The starting design was an antibody Fv directed against a DUF4864 domain-containing protein from Alphaproteobacteria, and it did not settle into any reliable position on that target. All structures and outcomes described here were computed, and remain plausible but untested predictions. Residues are numbered sequentially along each chain rather than by an antibody convention, and binder residues are labelled VH or VL.

Target sequence: MRSIILSLTLMLGLAAPLRADEDAQAVITAQIEAFLAQDVTRAYDYASPFIQQKFGSPEQFGAMVREGYPMVWRPSDVTFLEMREIAGRLWQGVRVVDTAGAGWIVDYEMIETPEGWRINGVTVRPAPDASV

Starting design: VH: EVQLVQSGAEVKKPGSSVKVSCKASGYTFRRYIISWVRQAPGQGLEWMGEILVRSGRTYYAQKFQGRVTITADESTSTAYMELSSLRSEDTAVYYCARSDFFGFYHLEYWGQGTLVTVSS VL: NFMLTQPHSVSESPGKTVTISCTRSSGSITRNAVQWYQQRPGSAPTTVIYRDTERPSGVPDRFSGSIDSSSNSASLTISGLKTEDEADYYCQSLDASVYELVFGGGTKLTVL

Co-folded model of the target and the binder:
């Protein structure tokens, strides 16, 4: 494991490549990291071609996420939940905590493109507080 | 509570224009999409276009391209649909409906409809 | 560009089950989520199914949605038919290639 695991990619590091670095969870993680770094251009690159066309620019996309989806903009305590296939579409549930300490369930619609998995939409609903 | 309240019925002559309003309440208007859908008497539903309220970007069904203009005024939380060069076949009930920006094109909330009658 | 084809009308007796089909003419039915709307005379449409199979709050569980990739169709199934189910039903999906919402032609359900 700590040894080099040769996959279909050239690796200089000693970390094993993920089975598919384009898998849905890795894409969601990468977008969250981009938002936390305030790199809306990178976050936009993980959105599907359709979402990109809808917003027209990383700046418009980033502004909408910041204004309308603060739990996606700056999440903490990210926990992957059940991944579900519904009618041939892949849905990844994610539990997050926002900056006010409120818990949310974010359901990501994931689609596979020639460039890898991409985020095609989200729905958000309140989750129970993590504390009792 | 989410509500979409549309302007009243209109009677128009061929060749004129109509502008239907859709006032939104109970939610943050700029965070959503407003679509316009029409239904001629005894006929099915027909999507006309939409506006992404935050950015002002619009998308129109090809059939209406060049005749329809969809706008939004954030200060009044009101969307508008204007259809020009009216013909008798434009007689229909016109609906506004709301969906999410990242949504799955589910028209979740609908206005009550506005009858537009085009007659000479 | 695709079309969604529905039967023009269906009828069935109270207490029975009816299925309304929605066939996509080109490209896979599975590419975009399918919604189903109920429209009673004189009223705006209301959702009975969204995202292929999901019921909004307040819609009875006798309404169900399904996808059949082999026939390239979506279906709305209503079990335990009631006279109040008499309405027009529309399927709807996104045509991402031209960025249009596409409605099926509608199905008039008569409960005899």

The first mutant changed VL threonine 30 to valine in CDR-L1. With the starting pose unresolved, the threonine had no identifiable partners. Predicted affinity following this substitution turned out lower. The mutant could not be placed reliably either, so no contacts explained the decline, and the starting design remained the current lead.

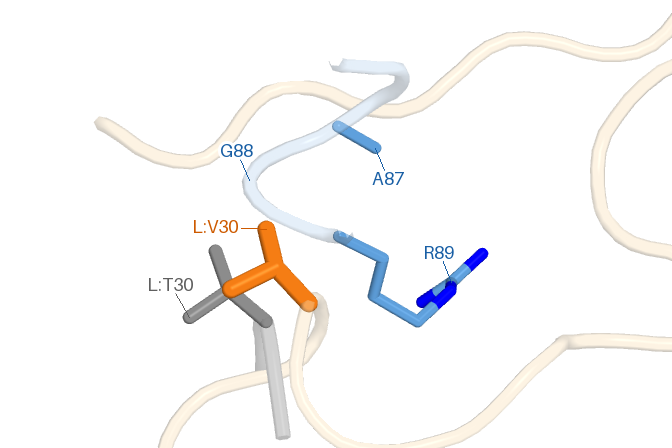
VL threonine 30 to valine beside target Ala87, Gly88 and Arg89, with the old side chain in gray, the new one in orange and target residues in blue. Here and below, any dashes link polar atoms that lie close in one sampled model; the text follows the consensus of the predictions, so the two can differ.

In the same loop, VL alanine 33 to tyrosine exchanged a methyl group of unknown contacts for an aromatic ring. Relative to the current lead, this mutant's modelled affinity was lower. Its pose remained uncertain, and the alanine was retained.

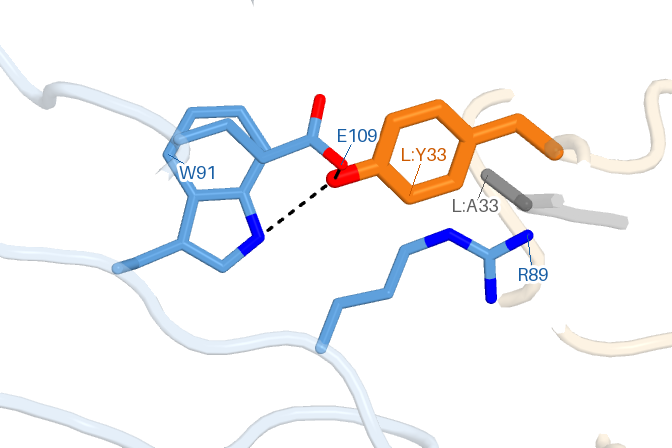
VL alanine 33 to tyrosine, with target Arg89, Trp91 and Glu109.

VH isoleucine 33 to leucine shifted the branch point of a CDR-H1 side chain whose partners were likewise undefined. The prediction was for worse binding. No dependable complex emerged to show why so conservative a change mattered, and it was set aside.

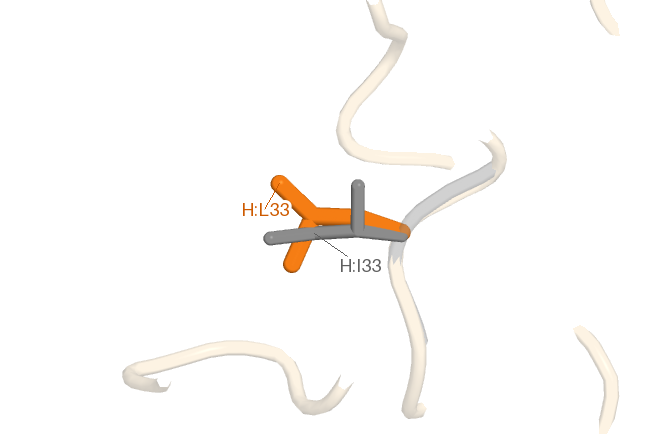
VH isoleucine 33 to leucine, with the old binder laid onto the new pose and no target residue near enough to draw.

VL alanine 33 to aspartate placed a negative charge in CDR-L1, at a position still without assigned contacts. Introduced into the binder, it compromised the expected affinity, and the placement was again unresolved. Since tyrosine and aspartate both fared worse than alanine, the position may prefer a small side chain. The starting design stayed in place.

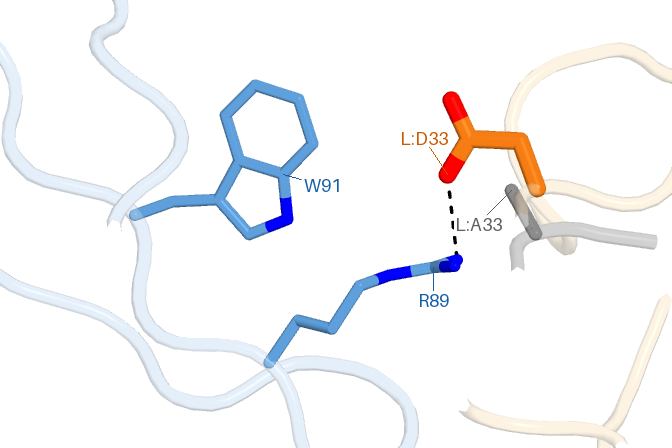
VL alanine 33 to aspartate, with target Arg89 and Trp91.

In CDR-H3, VH phenylalanine 101 to proline replaced an aromatic residue for which no contacts could be assigned. Computed affinity turned out far higher, and the binder now adopted a well-defined pose. VH Pro101 lay against target Phe55 and Met64, while its backbone formed a hydrogen bond with target Lys54. Because proline restricts backbone rotation, it may have held the loop in a shape suited to this helical surface, although removal of the bulky phenyl ring could also have helped. This mutant became the current lead.

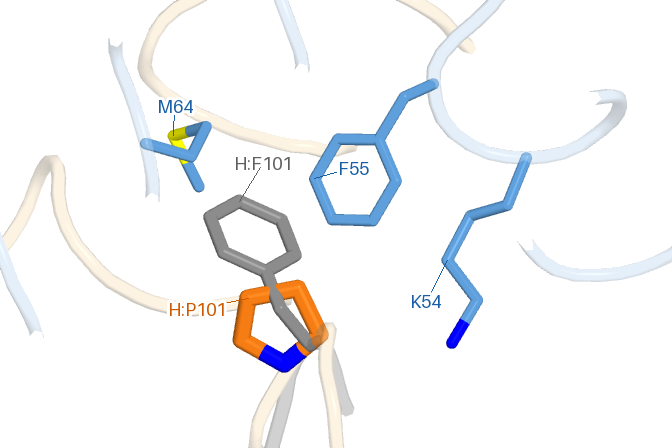
VH phenylalanine 101 to proline, with target Lys54, Phe55 and Met64.

Further along CDR-H3, VH tyrosine 105 to lysine removed a ring that rested against target Phe50 and Lys54. Compared with the current lead, predicted affinity was far lower. The new lysine still met Phe50, but brought a positive charge close to that of Lys54, and VL Ala96 lost its own contact with target Phe50. Repulsion between the lysines was the likely cause, and the substitution was discarded.

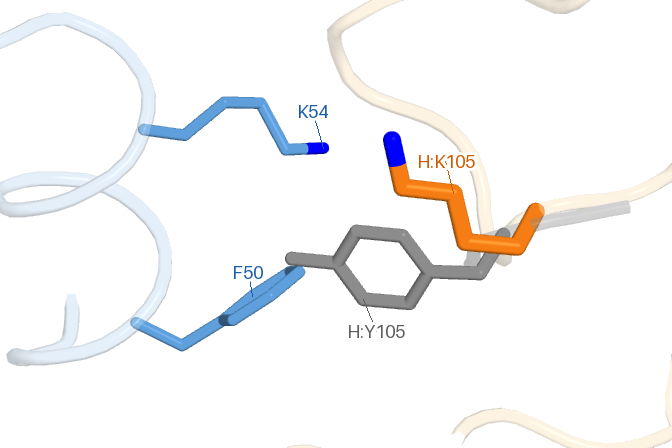
VH tyrosine 105 to lysine, with target Phe50 and Lys54.

VH arginine 57 to asparagine shortened a CDR-H2 residue that hydrogen-bonded to the backbone of target Gln53 and Lys54 and leaned on Gly56. Binding was predicted to be worse. The asparagine only grazed target Lys54, Phe55 and Gly56. Nearby, VH Leu52 lost its packing against target Lys54, VH Tyr59 its hydrogen bond to that residue's backbone, and VH Arg54 its packing against target Glu67. Although asparagine can donate hydrogen bonds, it probably lacked the reach to do so here, and the arginine was kept.

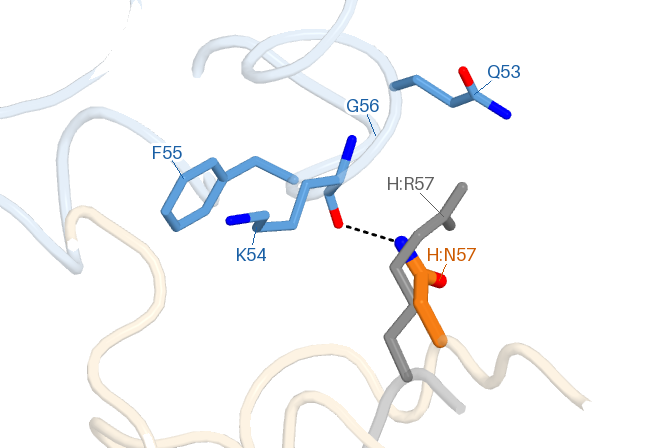
VH arginine 57 to asparagine, with target Gln53, Lys54, Phe55 and Gly56.

VH glycine 103 to arginine added a long, charged side chain where CDR-H3 had only brushed target Lys54 and Val122. Once introduced, it severely compromised the modelled affinity, and the binder no longer had a reliable pose. The loop may have needed glycine's small size or its access to unusual backbone angles, though no contacts were available to distinguish these explanations. The current lead was unchanged.

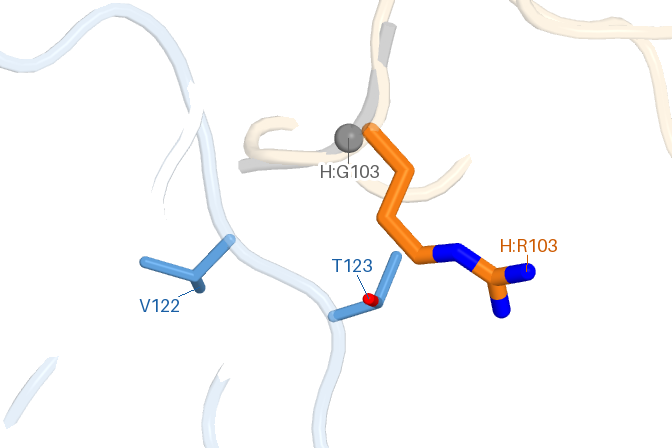
VH glycine 103 to arginine, with target Val122 and Thr123.

VH tyrosine 105 to glutamate put an acidic side chain in place of the ring lying against target Phe50 and Lys54. Predicted affinity following the substitution turned out higher. The glutamate preserved the contact with Phe50 and formed a salt bridge with Lys54. Elsewhere, VH Phe102 gained contact with target Ile51 and VL Asp52 with target Ala87, while VL Ala96 parted from target Phe50. The opposite effects of lysine and glutamate suggested that this position responded to the charge on target Lys54. The glutamate was carried forward alongside VH Pro101.

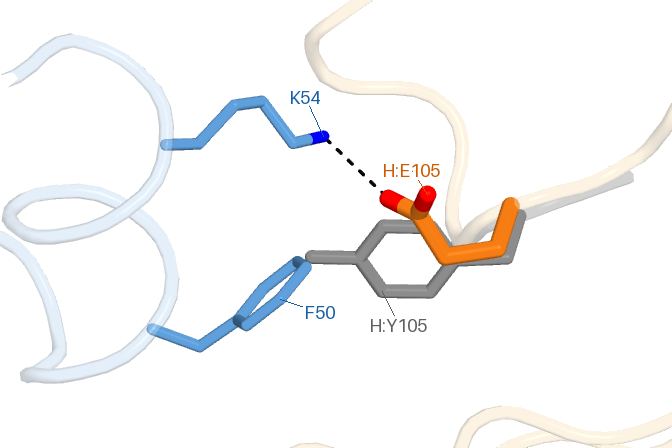
VH tyrosine 105 to glutamate, with target Phe50 and Lys54.

On this background, VH arginine 57 to isoleucine replaced a residue that still bonded to the backbone of target Gln53 and Lys54 and now lay against both Phe55 and Gly56. The mutant's expected affinity was lower than that of the current lead. Isoleucine made only glancing contact with this segment, and VL Tyr99 lost contact with target Gln53. New packing of VH Phe102 on target Val122 and VL Thr30 on target Ala87 apparently did not offset the missing hydrogen bonds, which a hydrocarbon side chain cannot supply. The substitution was not retained.

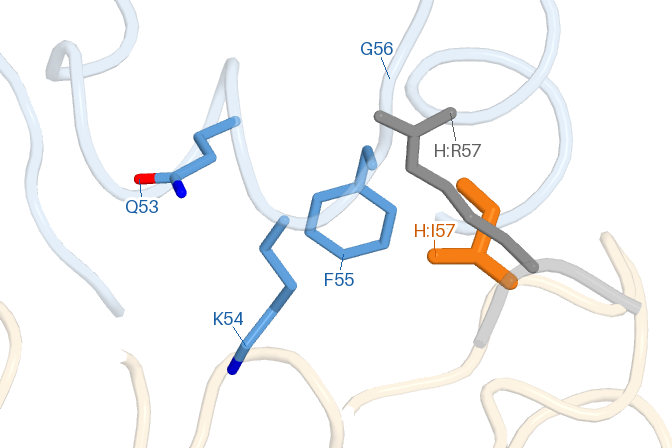
VH arginine 57 to isoleucine, with target Gln53, Lys54, Phe55 and Gly56.

VH arginine 57 to tyrosine exchanged the same backbone-binding side chain for a ring bearing a hydroxyl group. The computed verdict was far worse binding. Tyrosine scarcely reached target Lys54, VH Arg54 lost its hydrogen bond to target Gln60, and VL Tyr99 again separated from target Gln53. Together with the asparagine and isoleucine mutants, this implied a need for length, flexibility and hydrogen-bond donors in one side chain. Arginine therefore remained.

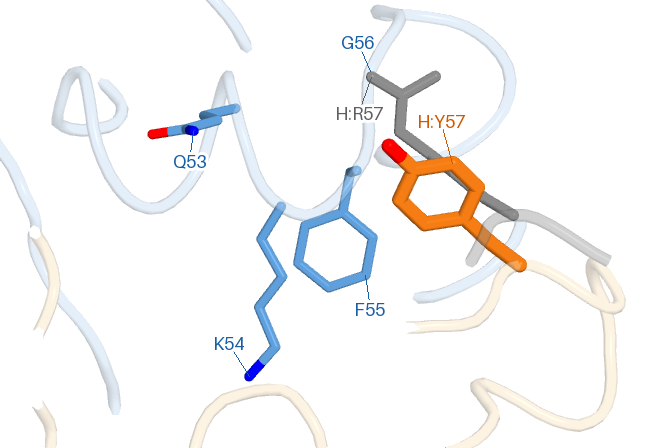
VH arginine 57 to tyrosine, with target Gln53, Lys54, Phe55 and Gly56.

In CDR-L2, VL aspartate 52 to tyrosine altered a residue that touched target Ala87 and formed a salt bridge with target Arg89. Placed in the current lead, it reduced the predicted affinity. The tyrosine kept the Ala87 contact but not the salt bridge, and VL Tyr99 lost its contact with target Gln53. VL Thr30 gained packing against target Ala87, and VL Arg31 a hydrogen bond from its backbone to target Arg89, but these seemed a poor exchange for the charge pair. The aspartate was kept.

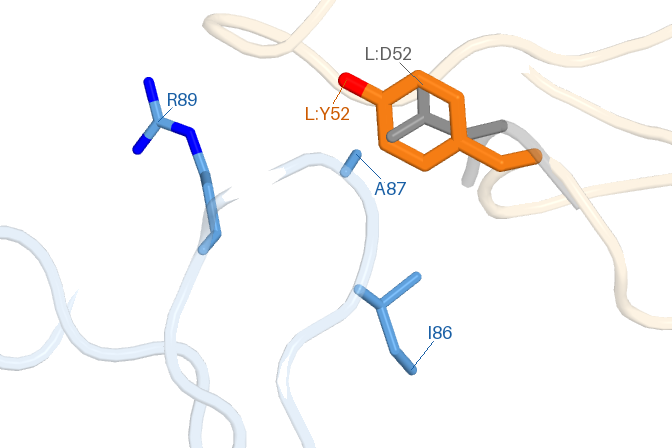
VL aspartate 52 to tyrosine, with target Ile86, Ala87 and Arg89.

VH phenylalanine 104 to lysine replaced a CDR-H3 ring that covered the target strand residues Glu109, Gly121, Val122 and Thr123. Modelled affinity turned out lower. This was despite the lysine packing against target Trp91 and Glu109, forming a salt bridge with the latter and hydrogen-bonding to the backbone of target Asn120. VH Phe102 meanwhile traded target Ile51 for Val122, and VL Tyr99 lost contact with target Gln53. Broad aromatic coverage probably suited these strands better than a charge that must shed water to interact, and the phenylalanine was retained.

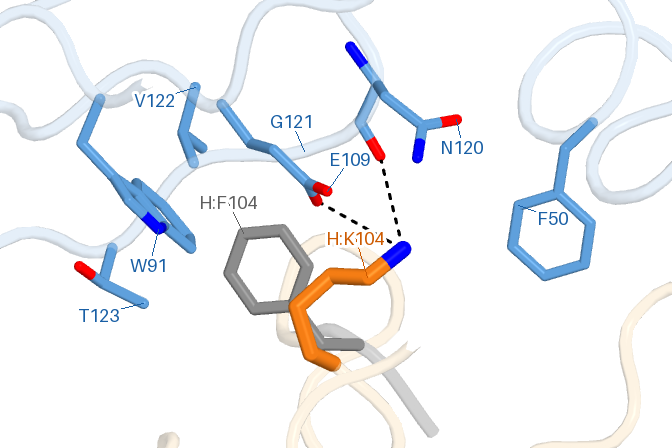
VH phenylalanine 104 to lysine, with target residues including Trp91, Glu109 and Asn120 to Thr123.

VL valine 98 to alanine trimmed a CDR-L3 residue that had no persistent contact with the target. Against the current lead, predicted affinity was higher. Alanine made no lasting contact either, but VL Ala96 regained its packing against target Phe50 and VH Ile33 came to rest on target Lys54. The benefit was presumably indirect, perhaps a small adjustment in how the loop sat, and the substitution was adopted.

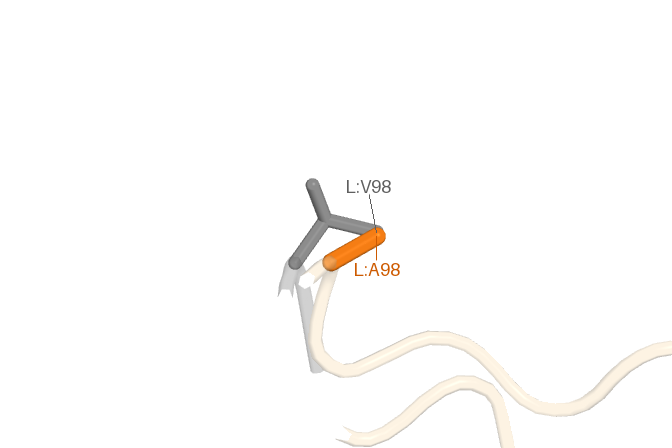
VL valine 98 to alanine, with no target residue near enough to draw.

The best design overall thus combined VH Pro101, VH Glu105 and VL Ala98. It was predicted to bind far better than the starting design, through a confidently modelled interface.

Final design: VH: EVQLVQSGAEVKKPGSSVKVSCKASGYTFRRYIISWVRQAPGQGLEWMGEILVRSGRTYYAQKFQGRVTITADESTSTAYMELSSLRSEDTAVYYCARSDPFGFEHLEYWGQGTLVTVSS VL: NFMLTQPHSVSESPGKTVTISCTRSSGSITRNAVQWYQQRPGSAPTTVIYRDTERPSGVPDRFSGSIDSSSNSASLTISGLKTEDEADYYCQSLDASAYELVFGGGTKLTVL

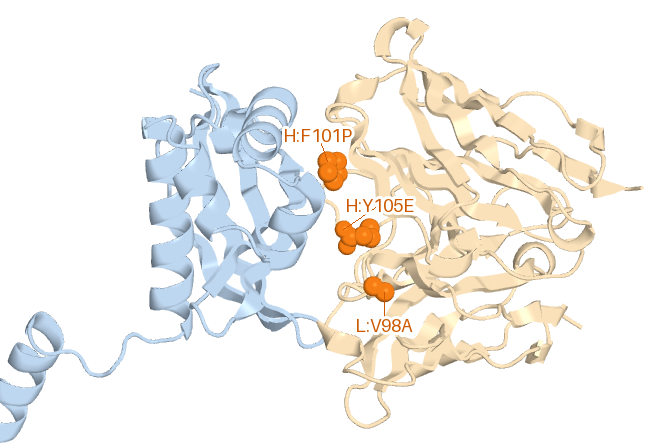
The whole final complex, with the target in pale blue, the binder in pale orange and side chains that differ from the start as orange spheres.

Overall, the predictions favored a binder whose CDR-H3 spanned the target's helices and strands, with proline at VH 101, glycine at VH 103 and an aromatic ring at VH 104. VH Phe102, although never varied, lay against the hydrophobic target residues Ile51, Phe55, Phe61, Met64, Val65 and Tyr69, and formed a backbone-to-backbone hydrogen bond with target Val122. Target Lys54 was the polar focus, best served by an acidic side chain at VH 105 and by arginine at VH 57, which joined VH Tyr59 in bonding to the target backbone there. On the flanks, the predictions favored aspartate at VL 52 opposite target Arg89 and a small residue at VL 98. Untested supporting contacts included salt bridges from VH Arg30 and Arg54 to target Glu67, and the packing of VL Leu94, Ala96 and Tyr99 around target Phe50.

The predictions disfavored a positive charge beside target Lys54, a large charged side chain at VH 103, and loss of either the VH 57 hydrogen bonds or the VL 52 salt bridge. Nor was a new salt bridge sufficient in itself: expected affinity rose with one at VH 105, where packing against target Phe50 survived, but fell with one at VH 104, where the aromatic cover of the strands was given up.